Scientist: The target is 2-oxo-4-hydroxy-4-carboxy-5-ureidoimidazoline decarboxylase from Betaproteobacteria: MPSHAHRFDLQALNAMDCDAFVAALGPTFENSPWVARSAWSLRPFATIDALHEAMLDVVRRAPDAQQLAFLCGHPELAGREAQSGTMTAESVGEQGSAGLNALSREEMAEIQRLNRVYRERHGFPFIIAVRRSTKGQIFEALRSRAAESTEAERRAALTQIGLITRGRIDTLLGASISQGAVHA

The starting design is a 68-residue minibinder: SREEIFEEYVREARALFARYAEKGVTPIQSGGEVQFIADDPELFGLVDEAERRHARIVEKYREKMRRQ

Modelled complex:
Amino acid sequence: MPSHAHRFDLQALNAMDCDAFVAALGPTFENSPWVARSAWSLRPFATIDALHEAMLDVVRRAPDAQQLAFLCGHPELAGREAQSGTMTAESVGEQGSAGLNALSREEMAEIQRLNRVYRERHGFPFIIAVRRSTKGQIFEALRSRAAESTEAERRAALTQIGLITRGRIDTLLGASISQGAVHA
Amino acid sequence: SREEIFEEYVREARALFARYAEKGVTPIQSGGEVQFIADDPELFGLVDEAERRHARIVEKYREKMRRQ
Repeated sequence: MPSHAHRFDLQALNAMDCDAFVAALGPTFENSPWVARSAWSLRPFATIDALHEAMLDVVRRAPDAQQLAFLCGHPELAGREAQSGTMTAESVGEQGSAGLNALSREEMAEIQRLNRVYRERHGFPFIIAVRRSTKGQIFEALRSRAAESTEAERRAALTQIGLITRGRIDTLLGASISQGAVHA
Repeated sequence: SREEIFEEYVREARALFARYAEKGVTPIQSGGEVQFIADDPELFGLVDEAERRHARIVEKYREKMRRQ
């Protein structure tokens, strides 16, 4: 097997013990290995959709305080790196991004202000999947969602996390699925 | 050293980012990684290009780090 620890197929995931499953899938949910740990007991998963939905349901069914902690563990848009610890190969592209935003000074100040407004109003950071969004769409989403009710924003944040985490899972299984991707 | 390799990455990444920012493709920190956003949808092809080029830079310097 290749040494790429993030490449698995679904059959292999279903056969793992809990610790192996958490090591493989835990990173897909930000700082929340408990999500994969809880989902492990629901194996076997018939499809990637079933796996992903089971993991999302673990979050949705968690006590409110645990959901809030989960949301608060996400890095802010255009914020400083959330990474800590020793510099590693994985730090390249993440921690070294300080000062790598090419936003103007005014744009950075506005995002920082809107992030603060969002956090003060809702109690957790603004979360958005940015793929295929324009800069204008992202600023508009931040402004409009800062004004929404906190109940609506808890749901909106989980929707965005669904998009982010599905992309991460597809990447892990996409390398494995490329060996048999047409069999459905 | 790891510090020197990281500084080399930052210099090369900043040069790439400046070129794309001039074209309306802005690097931004999102989800703990650098991602790219466009001024308008016509530029999404350039976003894909920027992503590919940055990914090659990241892999180059991650490999150098692993050899430390």

Where do they meet?

Colleague: The binder's two strands lie against a loop-rich surface that includes target Leu77, Ala78, Ala102, Leu103 and Val130. Its first helix reaches target Leu100, and its second runs along the target's Arg131 to Thr134. All structures and binding effects here come from assessing computer-generated interfaces, not from measurement.

Scientist: Asp39→His would impair recognition of the target. True?

Colleague: True, predicted recognition falls sharply. Asp39, in a binder loop, forms a salt bridge with target Lys135. Histidine still touches and hydrogen-bonds to that lysine, but the missing negative charge probably matters.

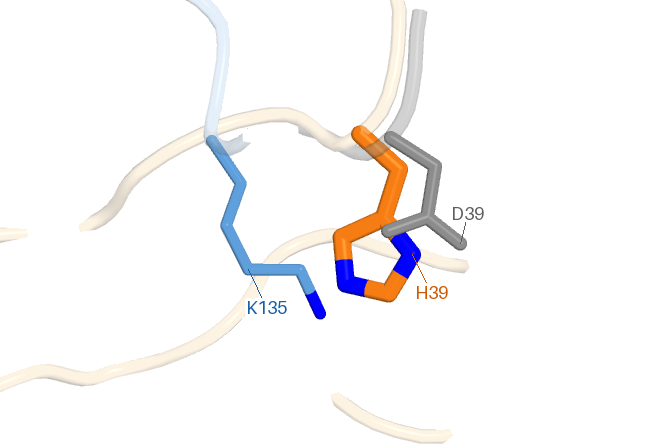
Asp39→His beside target Lys135, with the old side chain gray, the new one orange and target residues blue. Only one of the repeated predictions is pictured each time, with dashes for its possible hydrogen bonds; the discussion ignores those that don't recur across predictions.

Scientist: What is your verdict on Pro41→Leu: help, hindrance or neither?

Colleague: A large predicted hindrance. Both residues rest against target Thr134 from the binder's second helix, but with leucine, binder Phe44 and Asp48 lose target Arg132, and binder Ser30 loses target Val130. The compact proline ring may help seat this helix.

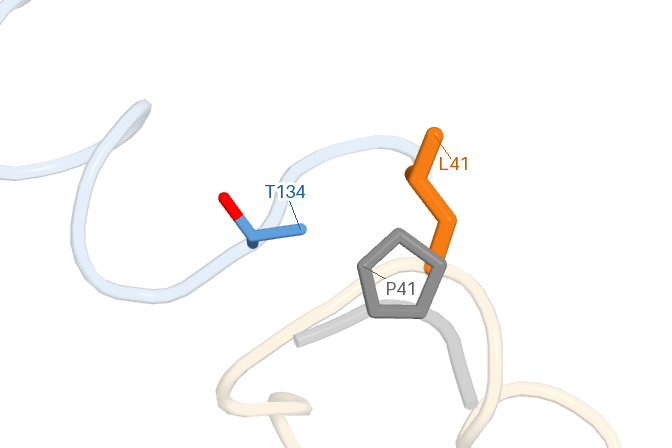
Pro41→Leu beside target Thr134.

Scientist: Is the effect of Ile28→Leu on affinity positive, negative or null?

Colleague: Negative, in the model. This first-strand position meets target Leu77, Ala78 and Leu103 either way, yet the binder shifts. Its Asp48 gains a salt bridge to target Arg131, while its Ser30 leaves target Val130. Isoleucine's branching near the backbone suits strands, which may explain the preference.

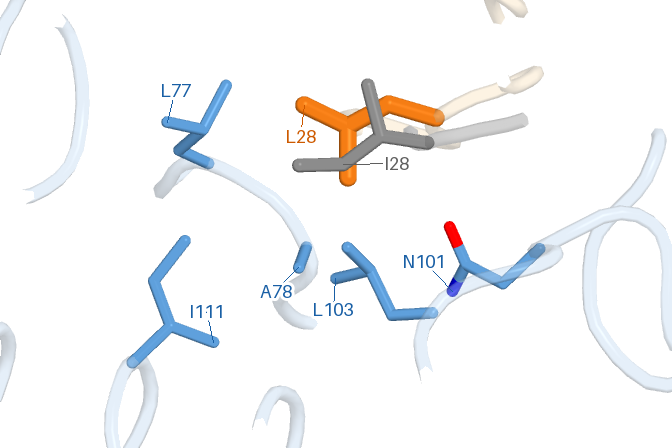
Ile28→Leu among target Leu77, Ala78 and Leu103.

Scientist: Can I order Ile37→Gln without worrying about losing binding?

Colleague: No, predicted binding drops steeply. Ile37, on the binder's second strand, nestles among target Val130, Lys135 and Ile138. Glutamine leaves no reliable binding arrangement, plausibly because a polar amide suits this largely oily patch poorly.

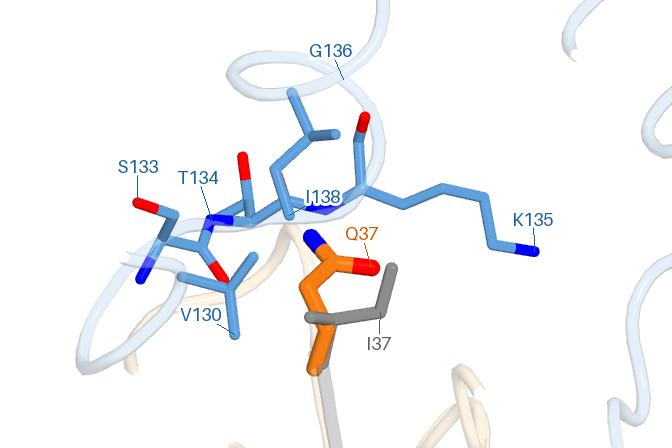
Ile37→Gln laid onto the earlier pose, near target Val130, Lys135 and Ile138.

Scientist: Is the Gln29→Tyr version a better binder than the working design?

Colleague: No, it is predicted to be poorer. First-strand Gln29 hydrogen-bonds to target Glu81, touches Ala78 and Ser97, and makes backbone bonds to Ala78 and Asn101. Tyrosine lies against target Glu81 and Thr86 and keeps the Asn101 bond, but the binder moves and loses the Ala78 pairing. The ring may fit awkwardly.

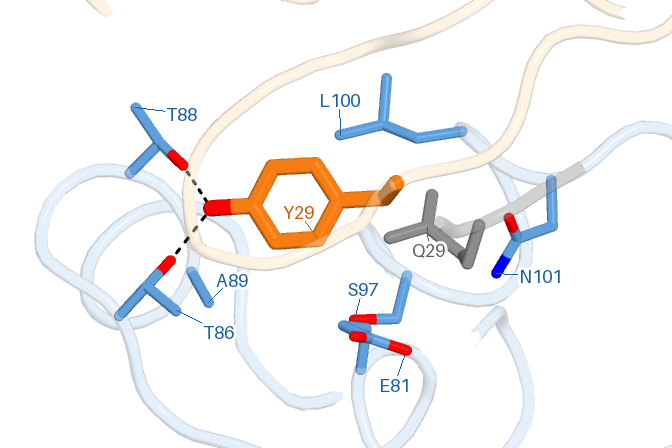
Gln29→Tyr near target Glu81, Thr86 and Asn101.

Scientist: Before I put Ser30→Leu on the order sheet, does it hurt binding?

Colleague: No, it is computed to be essentially neutral. This first-strand position trades target Val130 for Pro75 and Leu77. The binder's helices also gain contacts, but with no net benefit, so the working design keeps serine.

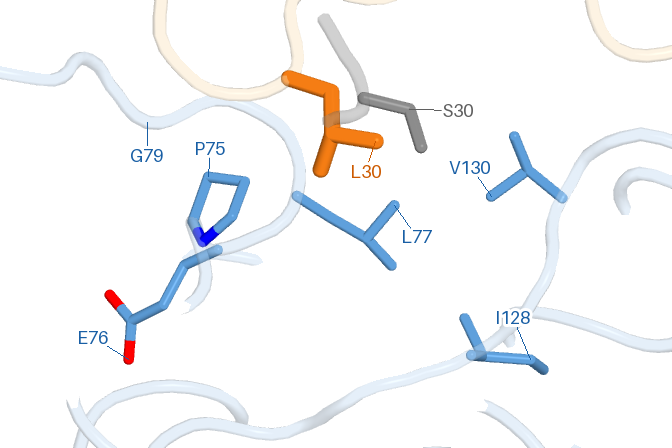
Ser30→Leu near target Pro75, Leu77 and Val130.

Scientist: Phe44→Tyr would weaken recognition. Is that true?

Colleague: True, and the predicted loss is large. From the second helix, Phe44 covers target Arg132, Ser133 and Thr134; tyrosine keeps only Arg132. Binder Pro41 also loses target Thr134, and binder Ala38 loses its backbone bond to target Lys135. The added hydroxyl seems to unseat this region, despite gains elsewhere, including a salt bridge from binder Glu33 to target Arg168.

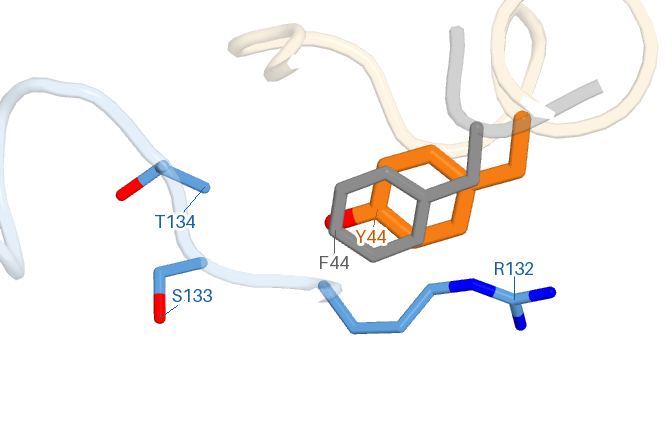
Phe44→Tyr beside target Arg132, Ser133 and Thr134.

Scientist: Does Gln35→Lys help, hinder or do neither?

Colleague: It helps, by prediction, and becomes the working design. Both side chains touch target Val130 from the second strand, but the binder repositions. Its Glu33 gains a salt bridge to target Arg168, and its Ser30 leaves target Val130 to touch Leu77 and hydrogen-bond to the Glu76 backbone. The benefit may come from this reseating, since lysine itself adds no partner.

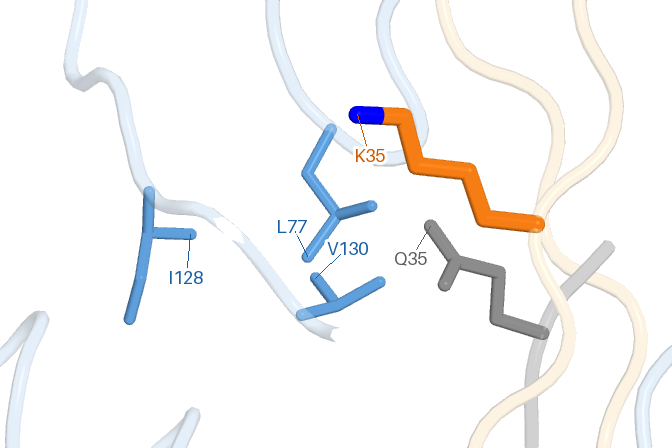
Gln35→Lys near target Leu77, Ile128 and Val130.

Scientist: Is Gln29→Met positive, negative or null for affinity?

Colleague: The predicted effect is negative. Methionine keeps the backbone pairing with target Ala78 and adds contact with Ala82 and Met87. However, the binder shifts and its Glu33 loses target Arg168, which may outweigh the extra packing.

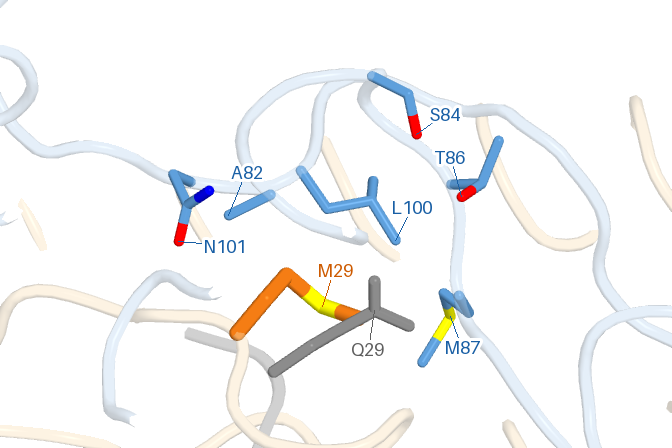
Gln29→Met near target Ala82 and Met87.

Scientist: Could I order Phe44→Met without risking binding?

Colleague: No, binding is expected to drop. Phenylalanine's contact with target Arg132 through Thr134 gives way to a glancing touch on Arg131 and Ser133, and the binder moves. A flexible chain apparently cannot replace the flat ring.

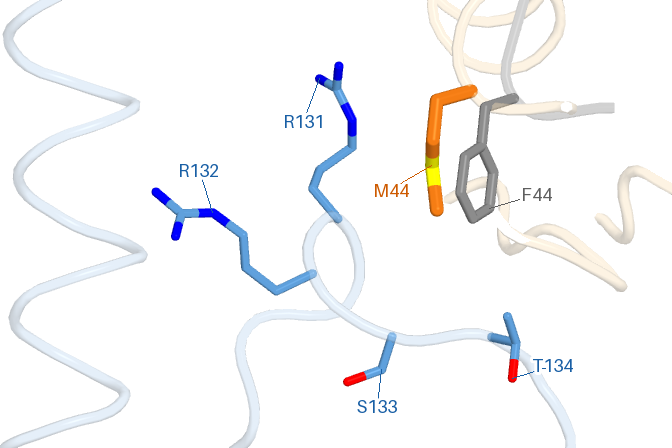
Phe44→Met beside target Arg131 through Thr134.

Scientist: Does Pro27→Ala make a better binder than the working design?

Colleague: Yes, it is predicted to be better, and it carries forward alongside Lys35. By now, first-strand Pro27 only grazes target Leu100, Asn101 and Ala102. Alanine restores a backbone hydrogen bond to Ala102 that the starting design has, and binder Tyr9 gains contact with target Leu100. Freed from proline's ring, the strand may pair more easily.

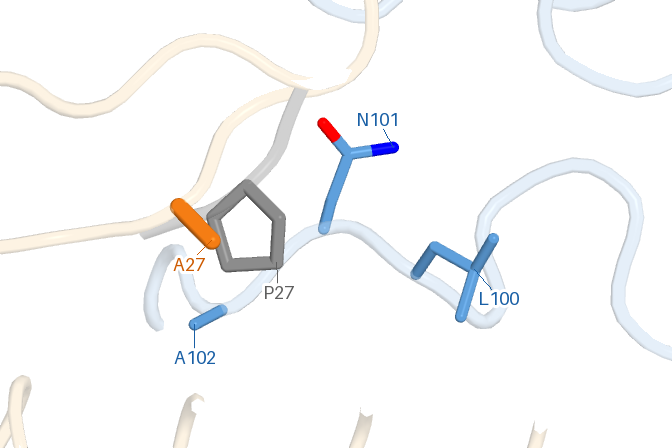
Pro27→Ala beside target Leu100, Asn101 and Ala102.

Scientist: Before Gln29→Arg goes on the order sheet, does it hurt binding?

Colleague: Yes, modelled binding suffers. In the working design, Gln29 touches target Ala82 and Leu100 and hydrogen-bonds to the Leu100 backbone. Arginine swaps these for Ser97 contact and a salt bridge with target Glu81, keeping the backbone bonds to Ala78 and Asn101. With tyrosine and methionine also faring worse, glutamine's size and neutral amide seem the better fit.

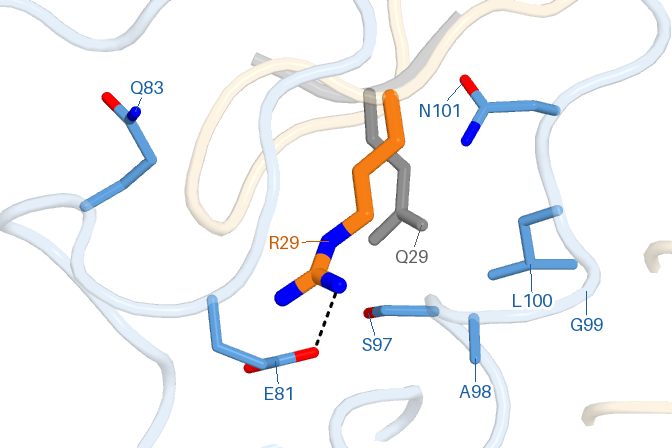
Gln29→Arg near target Glu81, Ser97 and Leu100.

Scientist: Thr26→Val would impair recognition. True or not?

Colleague: True, according to the prediction. First-strand Thr26 sits against target Ala102 and Leu103 and hydrogen-bonds to Lys135. Valine has a similar shape but hardly reaches any of them, suggesting that the hydroxyl holds this end of the strand in place.

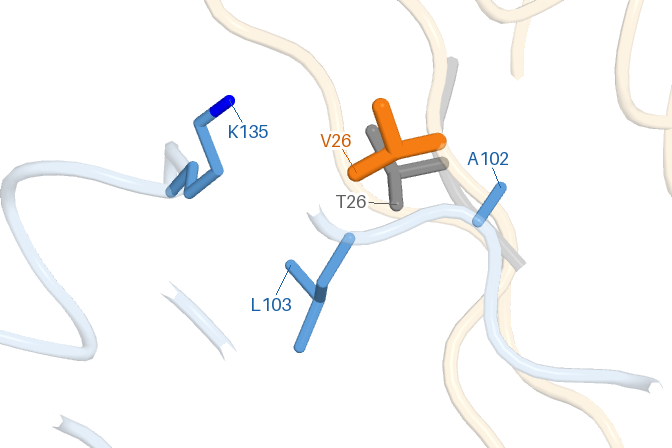
Thr26→Val near target Ala102, Leu103 and Lys135.

Scientist: Your verdict on Gly31→Ile: help, hindrance or neither?

Colleague: A severe predicted hindrance. Gly31, in the loop between the binder's strands, only brushes target Pro75, Glu76 and Ala82, yet isoleucine yields no dependable complex. The turn may need glycine's backbone freedom, or lack room for a branched side chain.

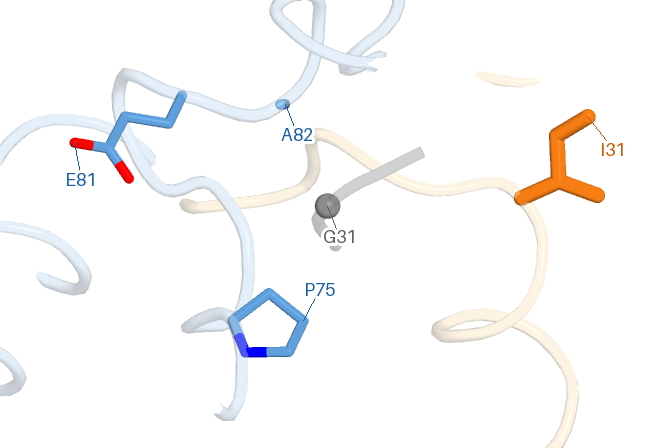
Gly31→Ile laid onto the earlier pose, near target Pro75, Glu81 and Ala82.

Scientist: And the effect of Arg14→Leu on affinity: positive, negative or null?

Colleague: Strongly negative, as computed. Arg14 reaches from the first helix to touch target Gly99 and hydrogen-bond to its backbone. With leucine, the binder cannot be placed with confidence. A shorter, oily side chain may be a poor neighbor for that polar backbone.

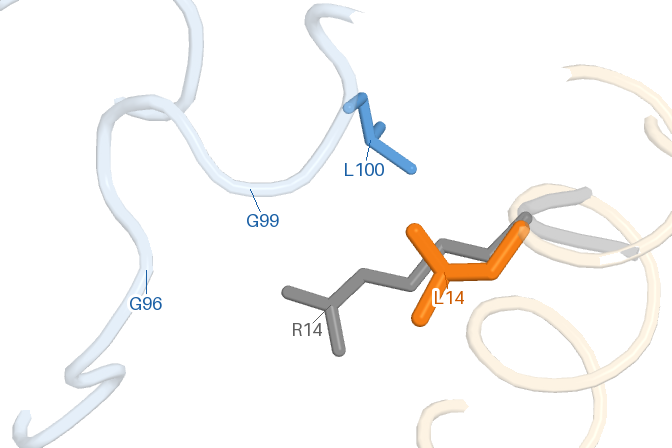
Arg14→Leu laid onto the earlier pose, near target Gly96, Gly99 and Leu100.

Scientist: Can I order Ser30→Val without fear of losing binding?

Colleague: Yes, predicted binding holds steady. Serine touches target Leu77, and valine adds Pro75. As with leucine, extra hydrophobic contact here brings no clear gain, so serine stays.

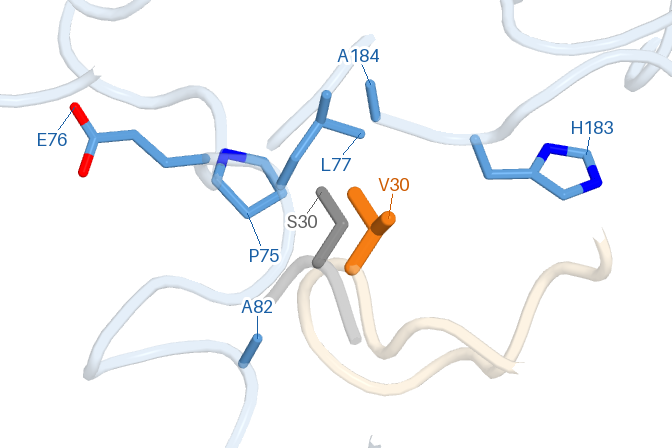
Ser30→Val near target Pro75 and Leu77.

Scientist: Would the Ile37→Trp version bind better than the working design?

Colleague: No, it is predicted to be much poorer. Isoleucine's fit among target Val130, Lys135 and Ile138 is replaced by no credible docking at all. Tryptophan is probably too bulky; together with glutamine, it suggests that both size and hydrophobicity count.

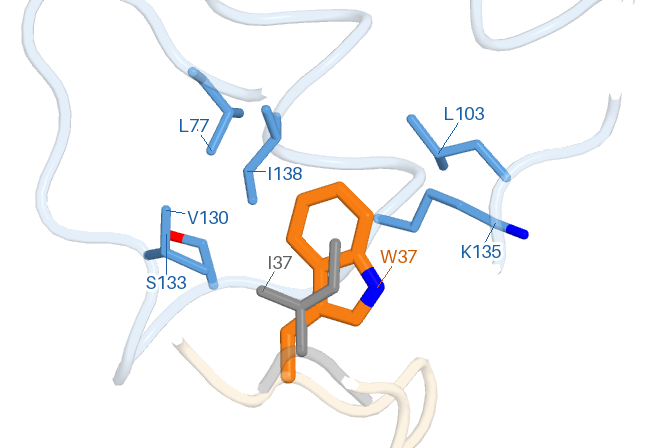
Ile37→Trp laid onto the earlier pose, near target Val130, Lys135 and Ile138.

Scientist: Before I add Arg14→Lys to the order, does it hurt binding?

Colleague: No, the prediction is essentially neutral, and arginine stays. Lysine only skims target Gly99, so arginine's hydrogen bond there looks dispensable. Set against leucine, this suggests that a long, positively charged side chain is what matters.

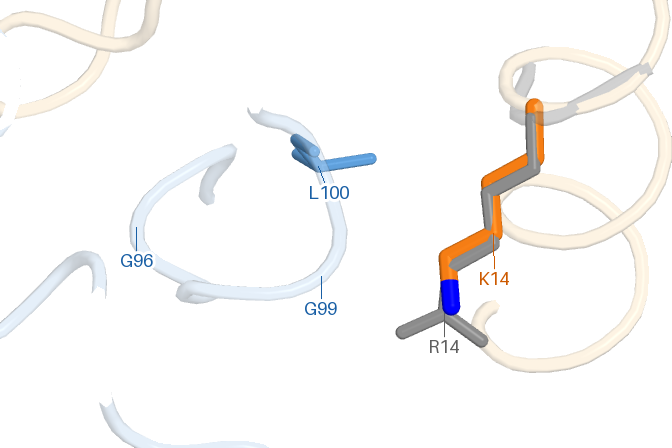
Arg14→Lys near target Gly96, Gly99 and Leu100.

Scientist: Which design comes out best overall?

Colleague: The one with Pro27→Ala + Gln35→Lys, whose interface is confidently modelled and whose predicted binding is far better than at the start: SREEIFEEYVREARALFARYAEKGVTAIQSGGEVKFIADDPELFGLVDEAERRHARIVEKYREKMRRQ

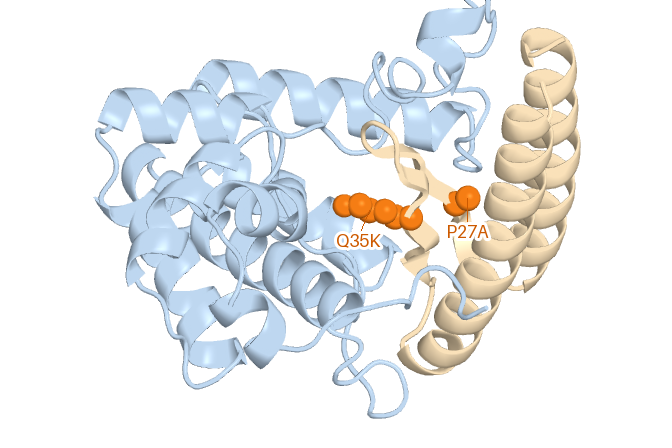
The final complex, with the target pale blue, the binder pale orange and the side chains that differ from the start as orange spheres.

Scientist: So what does this target want from a binder?

Colleague: The predictions favor strands that bond to its backbone, with closely fitted side chains around them. Binder Ala27, Gln29 and Ala38 pair with target Ala102, Ala78 and Lys135. Isoleucine suits binder position 28, against target Leu77, Ala78 and Leu103, and position 37, against Val130, Lys135 and Ile138. In the second helix, compact Pro41 and the plain ring of Phe44 cover target Arg132 through Thr134.

Among polar binder positions, the predictions favor a hydroxyl at 26 and a negative charge at 39, both facing target Lys135, along with glutamine at 29, lysine at 35, and arginine or lysine at 14. Binder Glu33 pairs with target Arg168, and binder Asp48 and Glu51 with target Arg131, though those acids are not varied here. Binder position 30 accepts serine, valine or leucine.

In the binder, they argue against proline at 27, bulk in place of Gly31, a polar or oversized residue at 37, and leucine at 14. Even conservative substitutions such as Ile28→Leu, Thr26→Val and Phe44→Tyr carry a predicted cost.